# Fitting a minibinder to a staphylococcal helix-turn-helix protein

How do you hold on to a surface crowded with arginines and lysines? Their side chains are long, mobile and comfortable in water, so a binder has to repay them for any water it displaces, while also covering the small hydrophobic patch among them. That was the problem posed by our target, a SarA/SarZ/Rot-like helix-turn-helix transcriptional regulator from Staphylococcus.

Here is the target: MTDENKAQLLKIYKKYNRVMSYIENKYKLTMNDIAILEIIQQNCRQQNMLMQPFLKIATTELDLSRTKVLASIRRLINQDRVSKLRSTKDERKVFLSMTEENNTKYQTLLDEIEAQVD

And here is the starting minibinder, 94 residues long: GPEEDRERIRDGLEDVLEQLILNLDEFPEERAIDAVAQNVDSGFGGKVEEARVRALARELIAAFRAFDAAQDGDKAAFEEQLSQAMVDSFDAAN

Co-folded model of the target and the binder:
Amino acid sequence: MTDENKAQLLKIYKKYNRVMSYIENKYKLTMNDIAILEIIQQNCRQQNMLMQPFLKIATTELDLSRTKVLASIRRLINQDRVSKLRSTKDERKVFLSMTEENNTKYQTLLDEIEAQVD
Amino acid sequence: GPEEDRERIRDGLEDVLEQLILNLDEFPEERAIDAVAQNVDSGFGGKVEEARVRALARELIAAFRAFDAAQDGDKAAFEEQLSQAMVDSFDAAN
Repeated sequence: MTDENKAQLLKIYKKYNRVMSYIENKYKLTMNDIAILEIIQQNCRQQNMLMQPFLKIATTELDLSRTKVLASIRRLINQDRVSKLRSTKDERKVFLSMTEENNTKYQTLLDEIEAQVD
Repeated sequence: GPEEDRERIRDGLEDVLEQLILNLDEFPEERAIDAVAQNVDSGFGGKVEEARVRALARELIAAFRAFDAAQDGDKAAFEEQLSQAMVDSFDAAN
């Protein structure tokens, strides 16, 4: 690995750690929560999605266990960053949704994160 | 066959995890047991009697509450615990 490539990796590592520390301290969120929130924004704004199909997307894209993704979703719901809708067809099933209010909160979060990394 | 049973049980576990983590507190206790039991029964393909399925559902709920109360619980270990509980219960009945 070239010296330039090592320097770029270190720069990325420092930015990642700064963002990670900022969101943990201010919002009590992990980097995985941000990644999952982005996948939700991409998949759940125009239509609601059943939880099991969403989990297949998120676990595959992020290489995370279902339990880790579910725990993240629970945390995001508890912080009003995404919404859970109970299925009228089968009350054991839920849909995952990102409302306009959820998305506005997400865009504000992204703006604040961007300010940390210049 | 046995491979089909394992795959069905794995699918049932996914539904059980969703129910436990996202929905458990939304139901009165007996309805919560019913919902988990239905997912367990589906994973078992109807090959385990109702009383045993409900007993397992109560055990899975208790395991989740202990895991959730710990706050620093190992999620992978929890997932494996539930998986093993379902497999063991199925094998004992069949």

The structures and binding effects I describe all came from computation, and none was measured. A script chose each mutation and applied it to the current lead, the best design up to that point.

## Around the target's Glu91 and Arg92

Let's begin on the binder's second helix, where Asn39Ser shortened a side chain that hydrogen-bonded to target Arg92. The mutation was predicted to be neutral, so the starting design stayed. Serine made the same bond, which was probably why it served about as well.

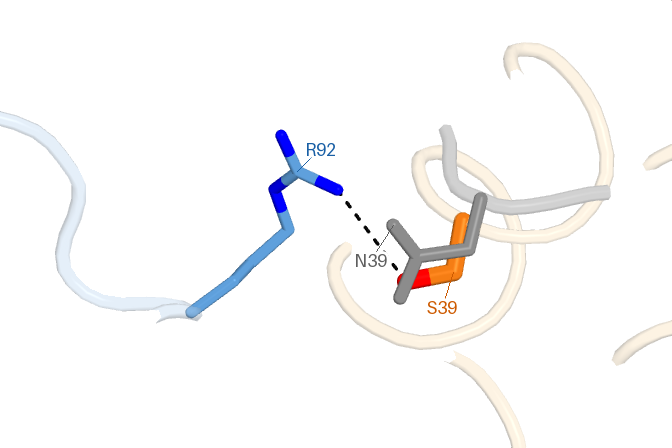
Asn39Ser beside target Arg92, with the old side chain gray, the new one orange and target residues blue. Dashes in these pictures mark polar contacts in a single prediction; some don't hold up in repeat predictions, and the text doesn't count them.

Asn39Leu replaced that same partner of Arg92 with a hydrocarbon. This variant came out far behind in the prediction, with no reliable binding pose. Since leucine's side chain cannot hydrogen-bond, the two results together suggested a need for a polar group.

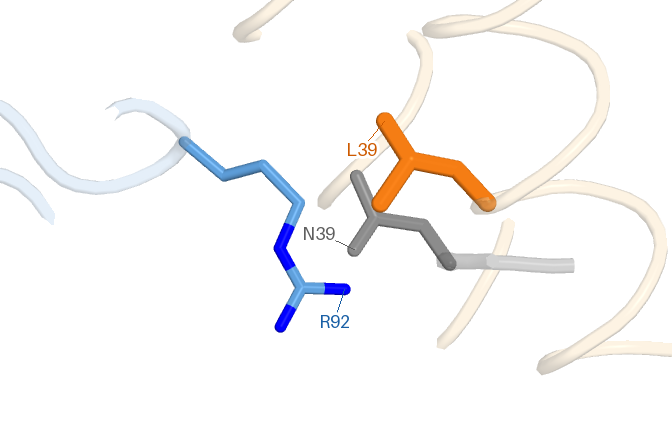
Asn39Leu beside target Arg92.

In the preceding binder loop, Phe27Trp enlarged a ring that rested against target Arg86 and Glu91. The modelled interaction got much weaker. No trustworthy complex emerged, so I can only suggest that the indole was too bulky.

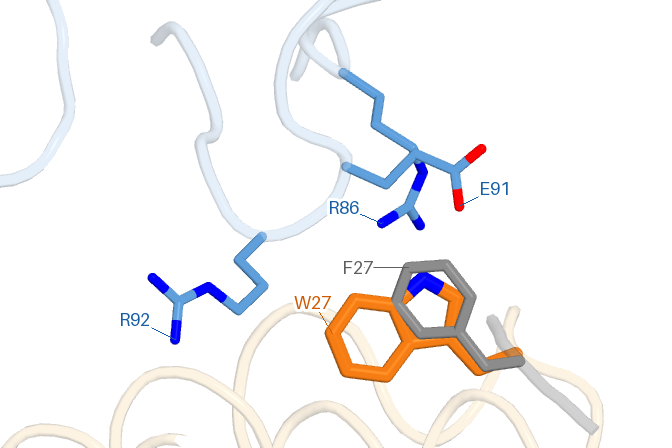
Phe27Trp with target Arg86, Glu91 and Arg92.

Back on the second helix, Ser42Glu changed a residue with no stable target contact. It was predicted to be beneficial, and this variant became the current lead. Glu42 formed a salt bridge with target Arg92, presumably because it had the reach and charge that serine lacked.

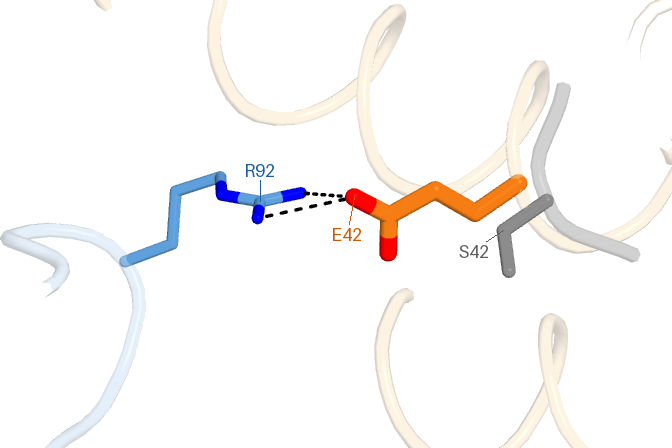
Ser42Glu beside target Arg92.

## The target's helical face and neighbouring strands

On the binder's third helix, Asp68Tyr put a ring in place of a carboxylate paired with target Arg74. The variant fell far behind in the prediction and could not be placed with confidence. Losing the charge was a plausible cause.

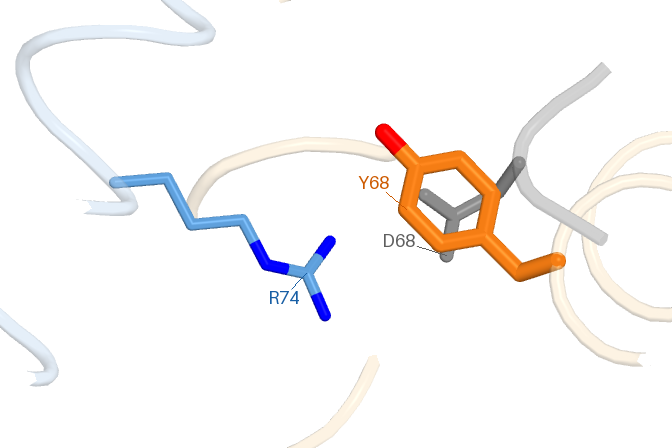
Asp68Tyr beside target Arg74.

Now take Asn23Phe, on the first helix, where asparagine hydrogen-bonded to target Lys84. Its predicted effect was strongly deleterious. The binding geometry was uncertain, but a phenyl ring would have had no way to supply that bond.

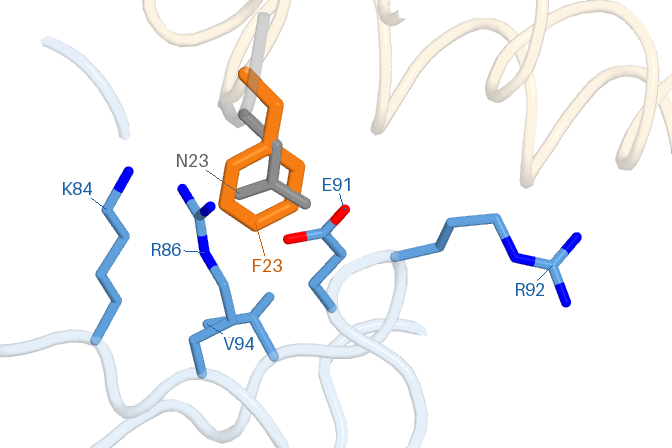
Asn23Phe with target Lys84, Arg86, Glu91, Arg92 and Val94.

Glu79Thr, on the fourth helix, altered a residue that made a salt bridge to target Arg66 and a hydrogen bond to Thr67. Here the modelled interaction got weaker. Threonine kept the hydrogen bond but lost the bridge, which was the likely cost, although contacts along the binder's first helix shifted too.

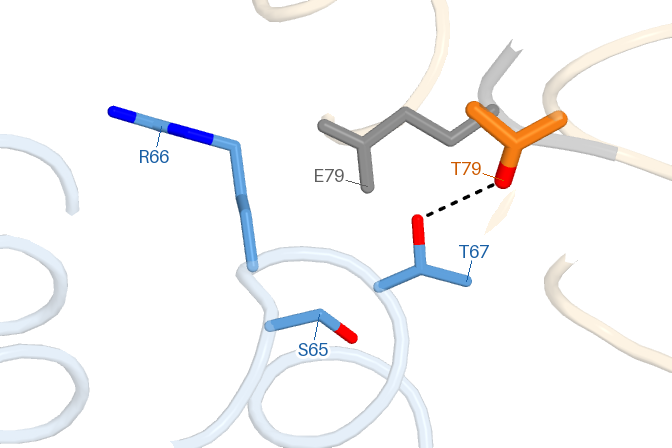
Glu79Thr with target Ser65, Arg66 and Thr67.

Asn23Leu returned to the partner of target Lys84, this time with an aliphatic side chain. The prediction put it far behind the current lead. Leucine settled against target Arg86, Arg92 and Val94, but the Lys84 bond was gone, as was the contact between binder Ala35 and Arg92. New packing apparently could not replace the polar interaction.

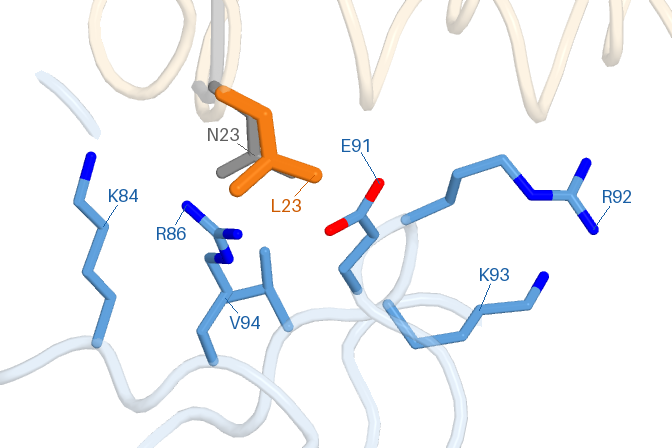
Asn23Leu with target residues including Lys84, Arg86, Arg92 and Val94.

With Asp68Leu, the partner of target Arg74 became nonpolar while keeping roughly its shape. Modelled binding weakened sharply. Leu68 found no lasting contact, and although binder Asp25 picked up a salt bridge to Arg74, that did not seem to compensate.

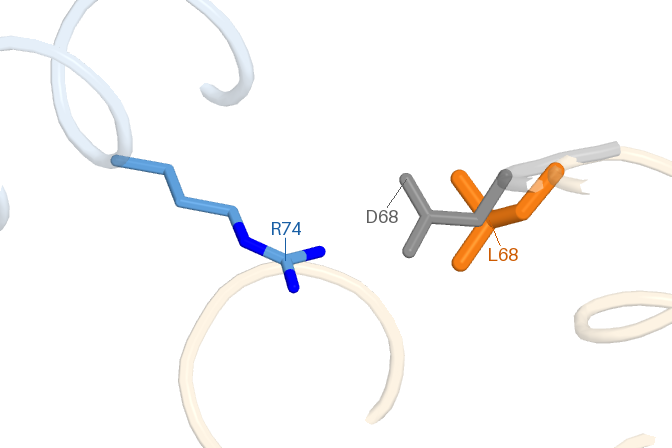
Asp68Leu beside target Arg74.

## The hydrophobic patch and its surroundings

What does a single methylene do? Glu18Asp shortened a first-helix residue that lay against target Met51 and hydrogen-bonded to Gln52. It was predicted to be highly deleterious, leaving no dependable pose. With the charge unchanged, I would suspect lost reach.

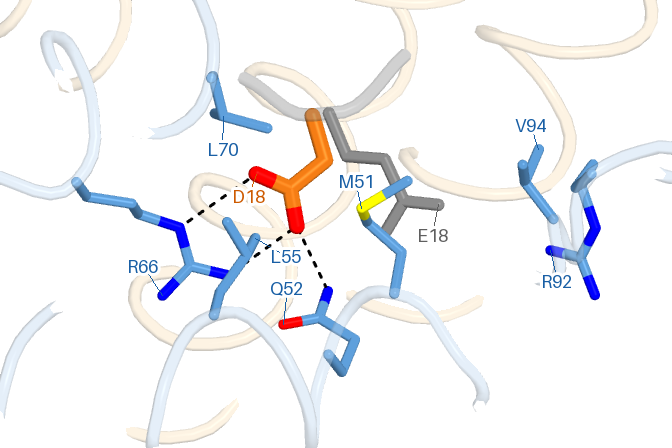
Glu18Asp with target residues including Met51, Gln52 and Val94.

Arg31Asn, on the second helix, removed an arginine that paired with target Glu91 but also sat near the like charge of target Arg86. The variant came out far behind in the prediction, and its docking was unresolved. The salt bridge was probably worth more than any relief from repulsion.

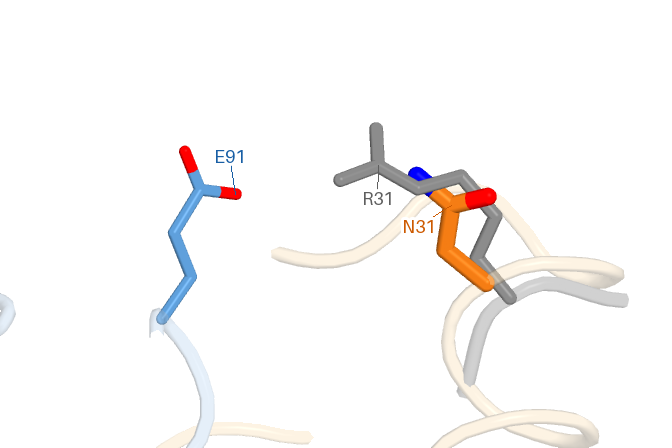
Arg31Asn beside target Glu91.

Ile21Thr made a first-helix residue smaller and more polar where it nestled against target Thr67, Leu70 and Arg74. The modelled interaction weakened. Threonine still touched Leu70 and Arg74 but no longer Thr67, suggesting poorer coverage of the patch.

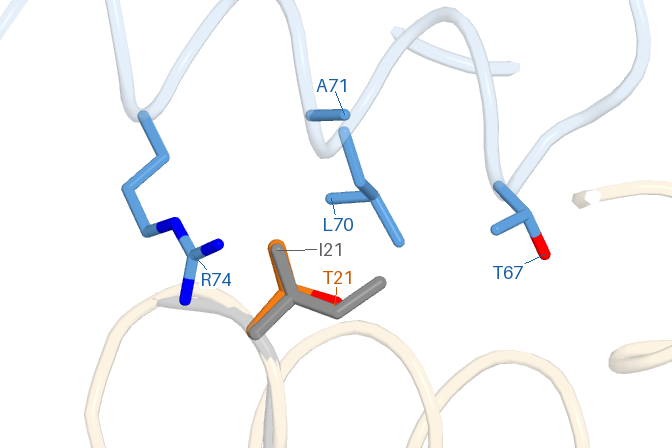
Ile21Thr with target Thr67, Leu70, Ala71 and Arg74.

Asp68Trp exchanged the carboxylate facing target Arg74 for an indole. This was predicted to be severely deleterious, and gave no convincing pose. Tyrosine, leucine and tryptophan differ in shape, so the missing negative charge was the simplest common explanation.

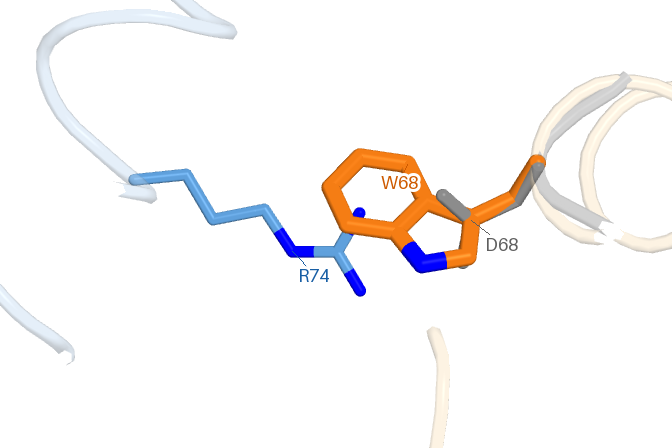
Asp68Trp overlaid on the earlier design's pose, beside target Arg74.

A turn away on the same helix, Phe64Ala removed a ring that only grazed target Arg74. The computed interaction became much weaker, with the binder's placement in doubt. So slight a contact does not explain that; perhaps the ring supported the binder's own fold.

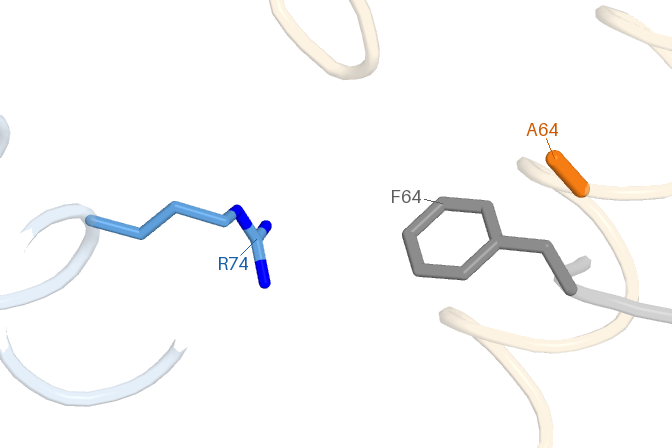
Phe64Ala beside target Arg74.

## The target's Ser65 to Lys68 and nearby Gln52

Over on the fourth helix, Ala76Asp added a carboxylate where alanine had made no consistent contact. It came out ahead in the prediction and joined Glu42 in the current lead. Asp76 hydrogen-bonded to target Ser65 and paired with Lys68, while binder Arg10 and Glu79 gained backbone-mediated hydrogen bonds to target Arg66 and Thr67, respectively. This wider polar network may have steadied that edge of the site.

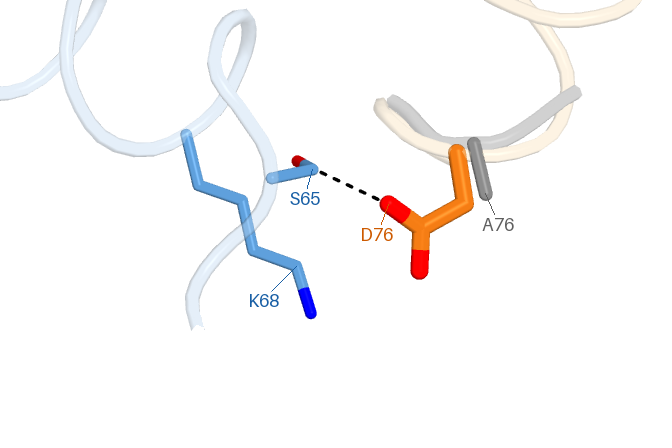
Ala76Asp with target Ser65 and Lys68.

Glu79His replaced a glutamate that by now bridged to target Arg66, hydrogen-bonded to both the side chain and backbone of Thr67, and leaned on both residues. Predicted binding was far weaker. Histidine merely brushed Thr67, and binder Arg10 lost its bond to Arg66. As with threonine, the missing carboxylate seemed responsible.

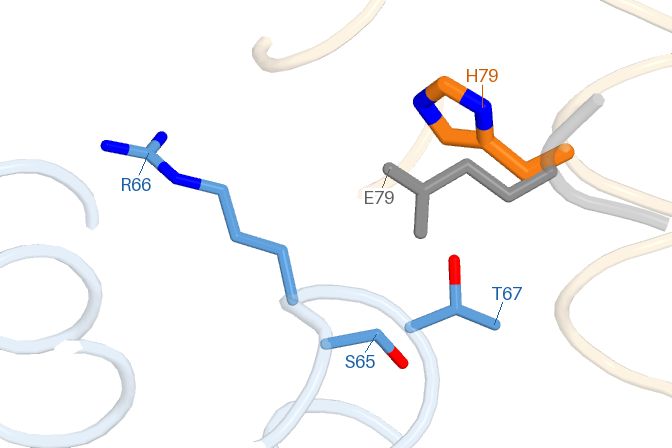
Glu79His with target Ser65, Arg66 and Thr67.

On the first helix, Glu14Gly removed a side chain that touched target Gln52 and Arg66 and formed a salt bridge with the latter. The modelled interaction got much stronger, and the mutation was carried into the current lead. Glycine kept an existing backbone hydrogen bond to Gln52, and binder Asp15 regained the salt bridge to target Lys93 seen in the starting design. Those contacts hardly account for so large a gain, though removing the side chain may have let the helix sit more comfortably.

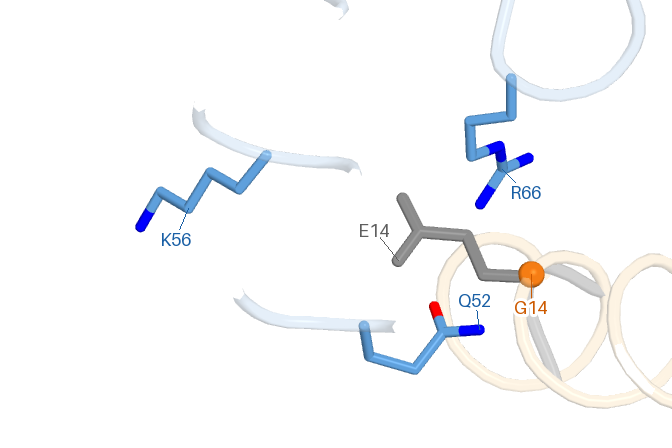
Glu14Gly with target Gln52, Lys56 and Arg66.

Arg10Gln took the positive charge from a binder residue with a backbone hydrogen bond to target Arg66. The variant drew level in the prediction and was not kept. Glutamine preserved that bond and added another to Arg66, perhaps one too exposed to water to matter.

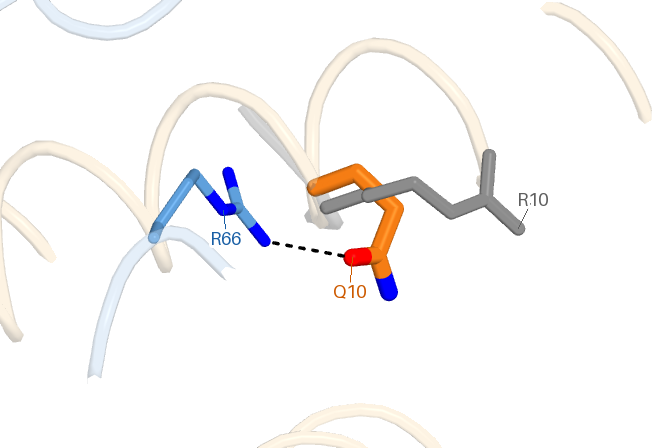
Arg10Gln beside target Arg66.

Asp76Asn neutralized the binder's partner for target Ser65 and Lys68. The modelled interaction was essentially unchanged, so aspartate stayed. Asparagine retained the Ser65 hydrogen bond without the Lys68 bridge, suggesting that hydrogen bonding mattered more here than charge.

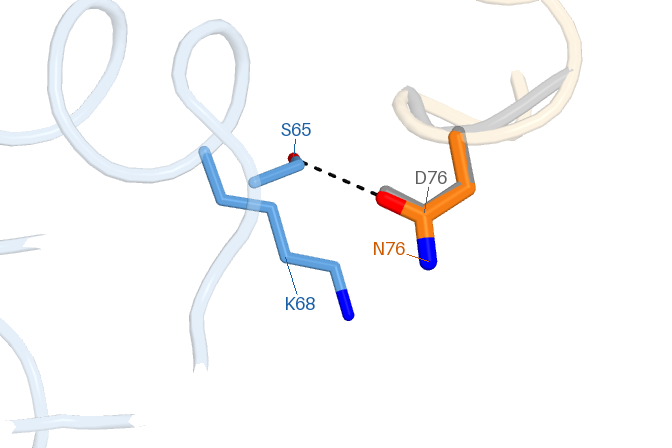
Asp76Asn with target Ser65 and Lys68.

## The whole interface

The best design overall combined Ser42Glu, Ala76Asp and Glu14Gly. It came out far ahead of the start in the prediction, with a confidently modelled interface.

Here is its sequence: GPEEDRERIRDGLGDVLEQLILNLDEFPEERAIDAVAQNVDEGFGGKVEEARVRALARELIAAFRAFDAAQDGDKDAFEEQLSQAMVDSFDAAN

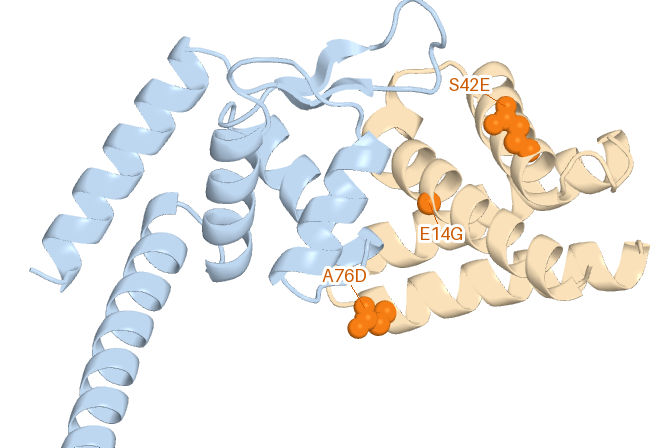
The final complex, with the target pale blue, the binder pale orange and side chains that differ from the start as orange spheres.

So what did this target want from a binder? At the centre, the predictions favored a first helix with hydrophobic Ile21 against target Leu70 and full-length Glu18 reaching Met51 and Gln52. Binder Leu22 shared that patch but was never varied. Position 14 did much better as glycine than as glutamate.

Around that centre, they favored well-placed opposite charges: binder Glu42, Asp68 and Glu79 facing target Arg92, Arg74 and Arg66, respectively, and binder Arg31 facing target Glu91. Compact hydrogen-bonding side chains suited binder positions 23, 39 and 76, and phenylalanine was preferred at 27 and 64.

The predictions argued against swapping those polar partners for hydrophobic bulk, shortening Glu18, enlarging Phe27 or stripping Phe64 of its ring. They also gave us reason to judge each salt bridge separately: changing binder residues 31, 68 or 79 cost modelled binding, while the bridges at 14 and 76 could be given up.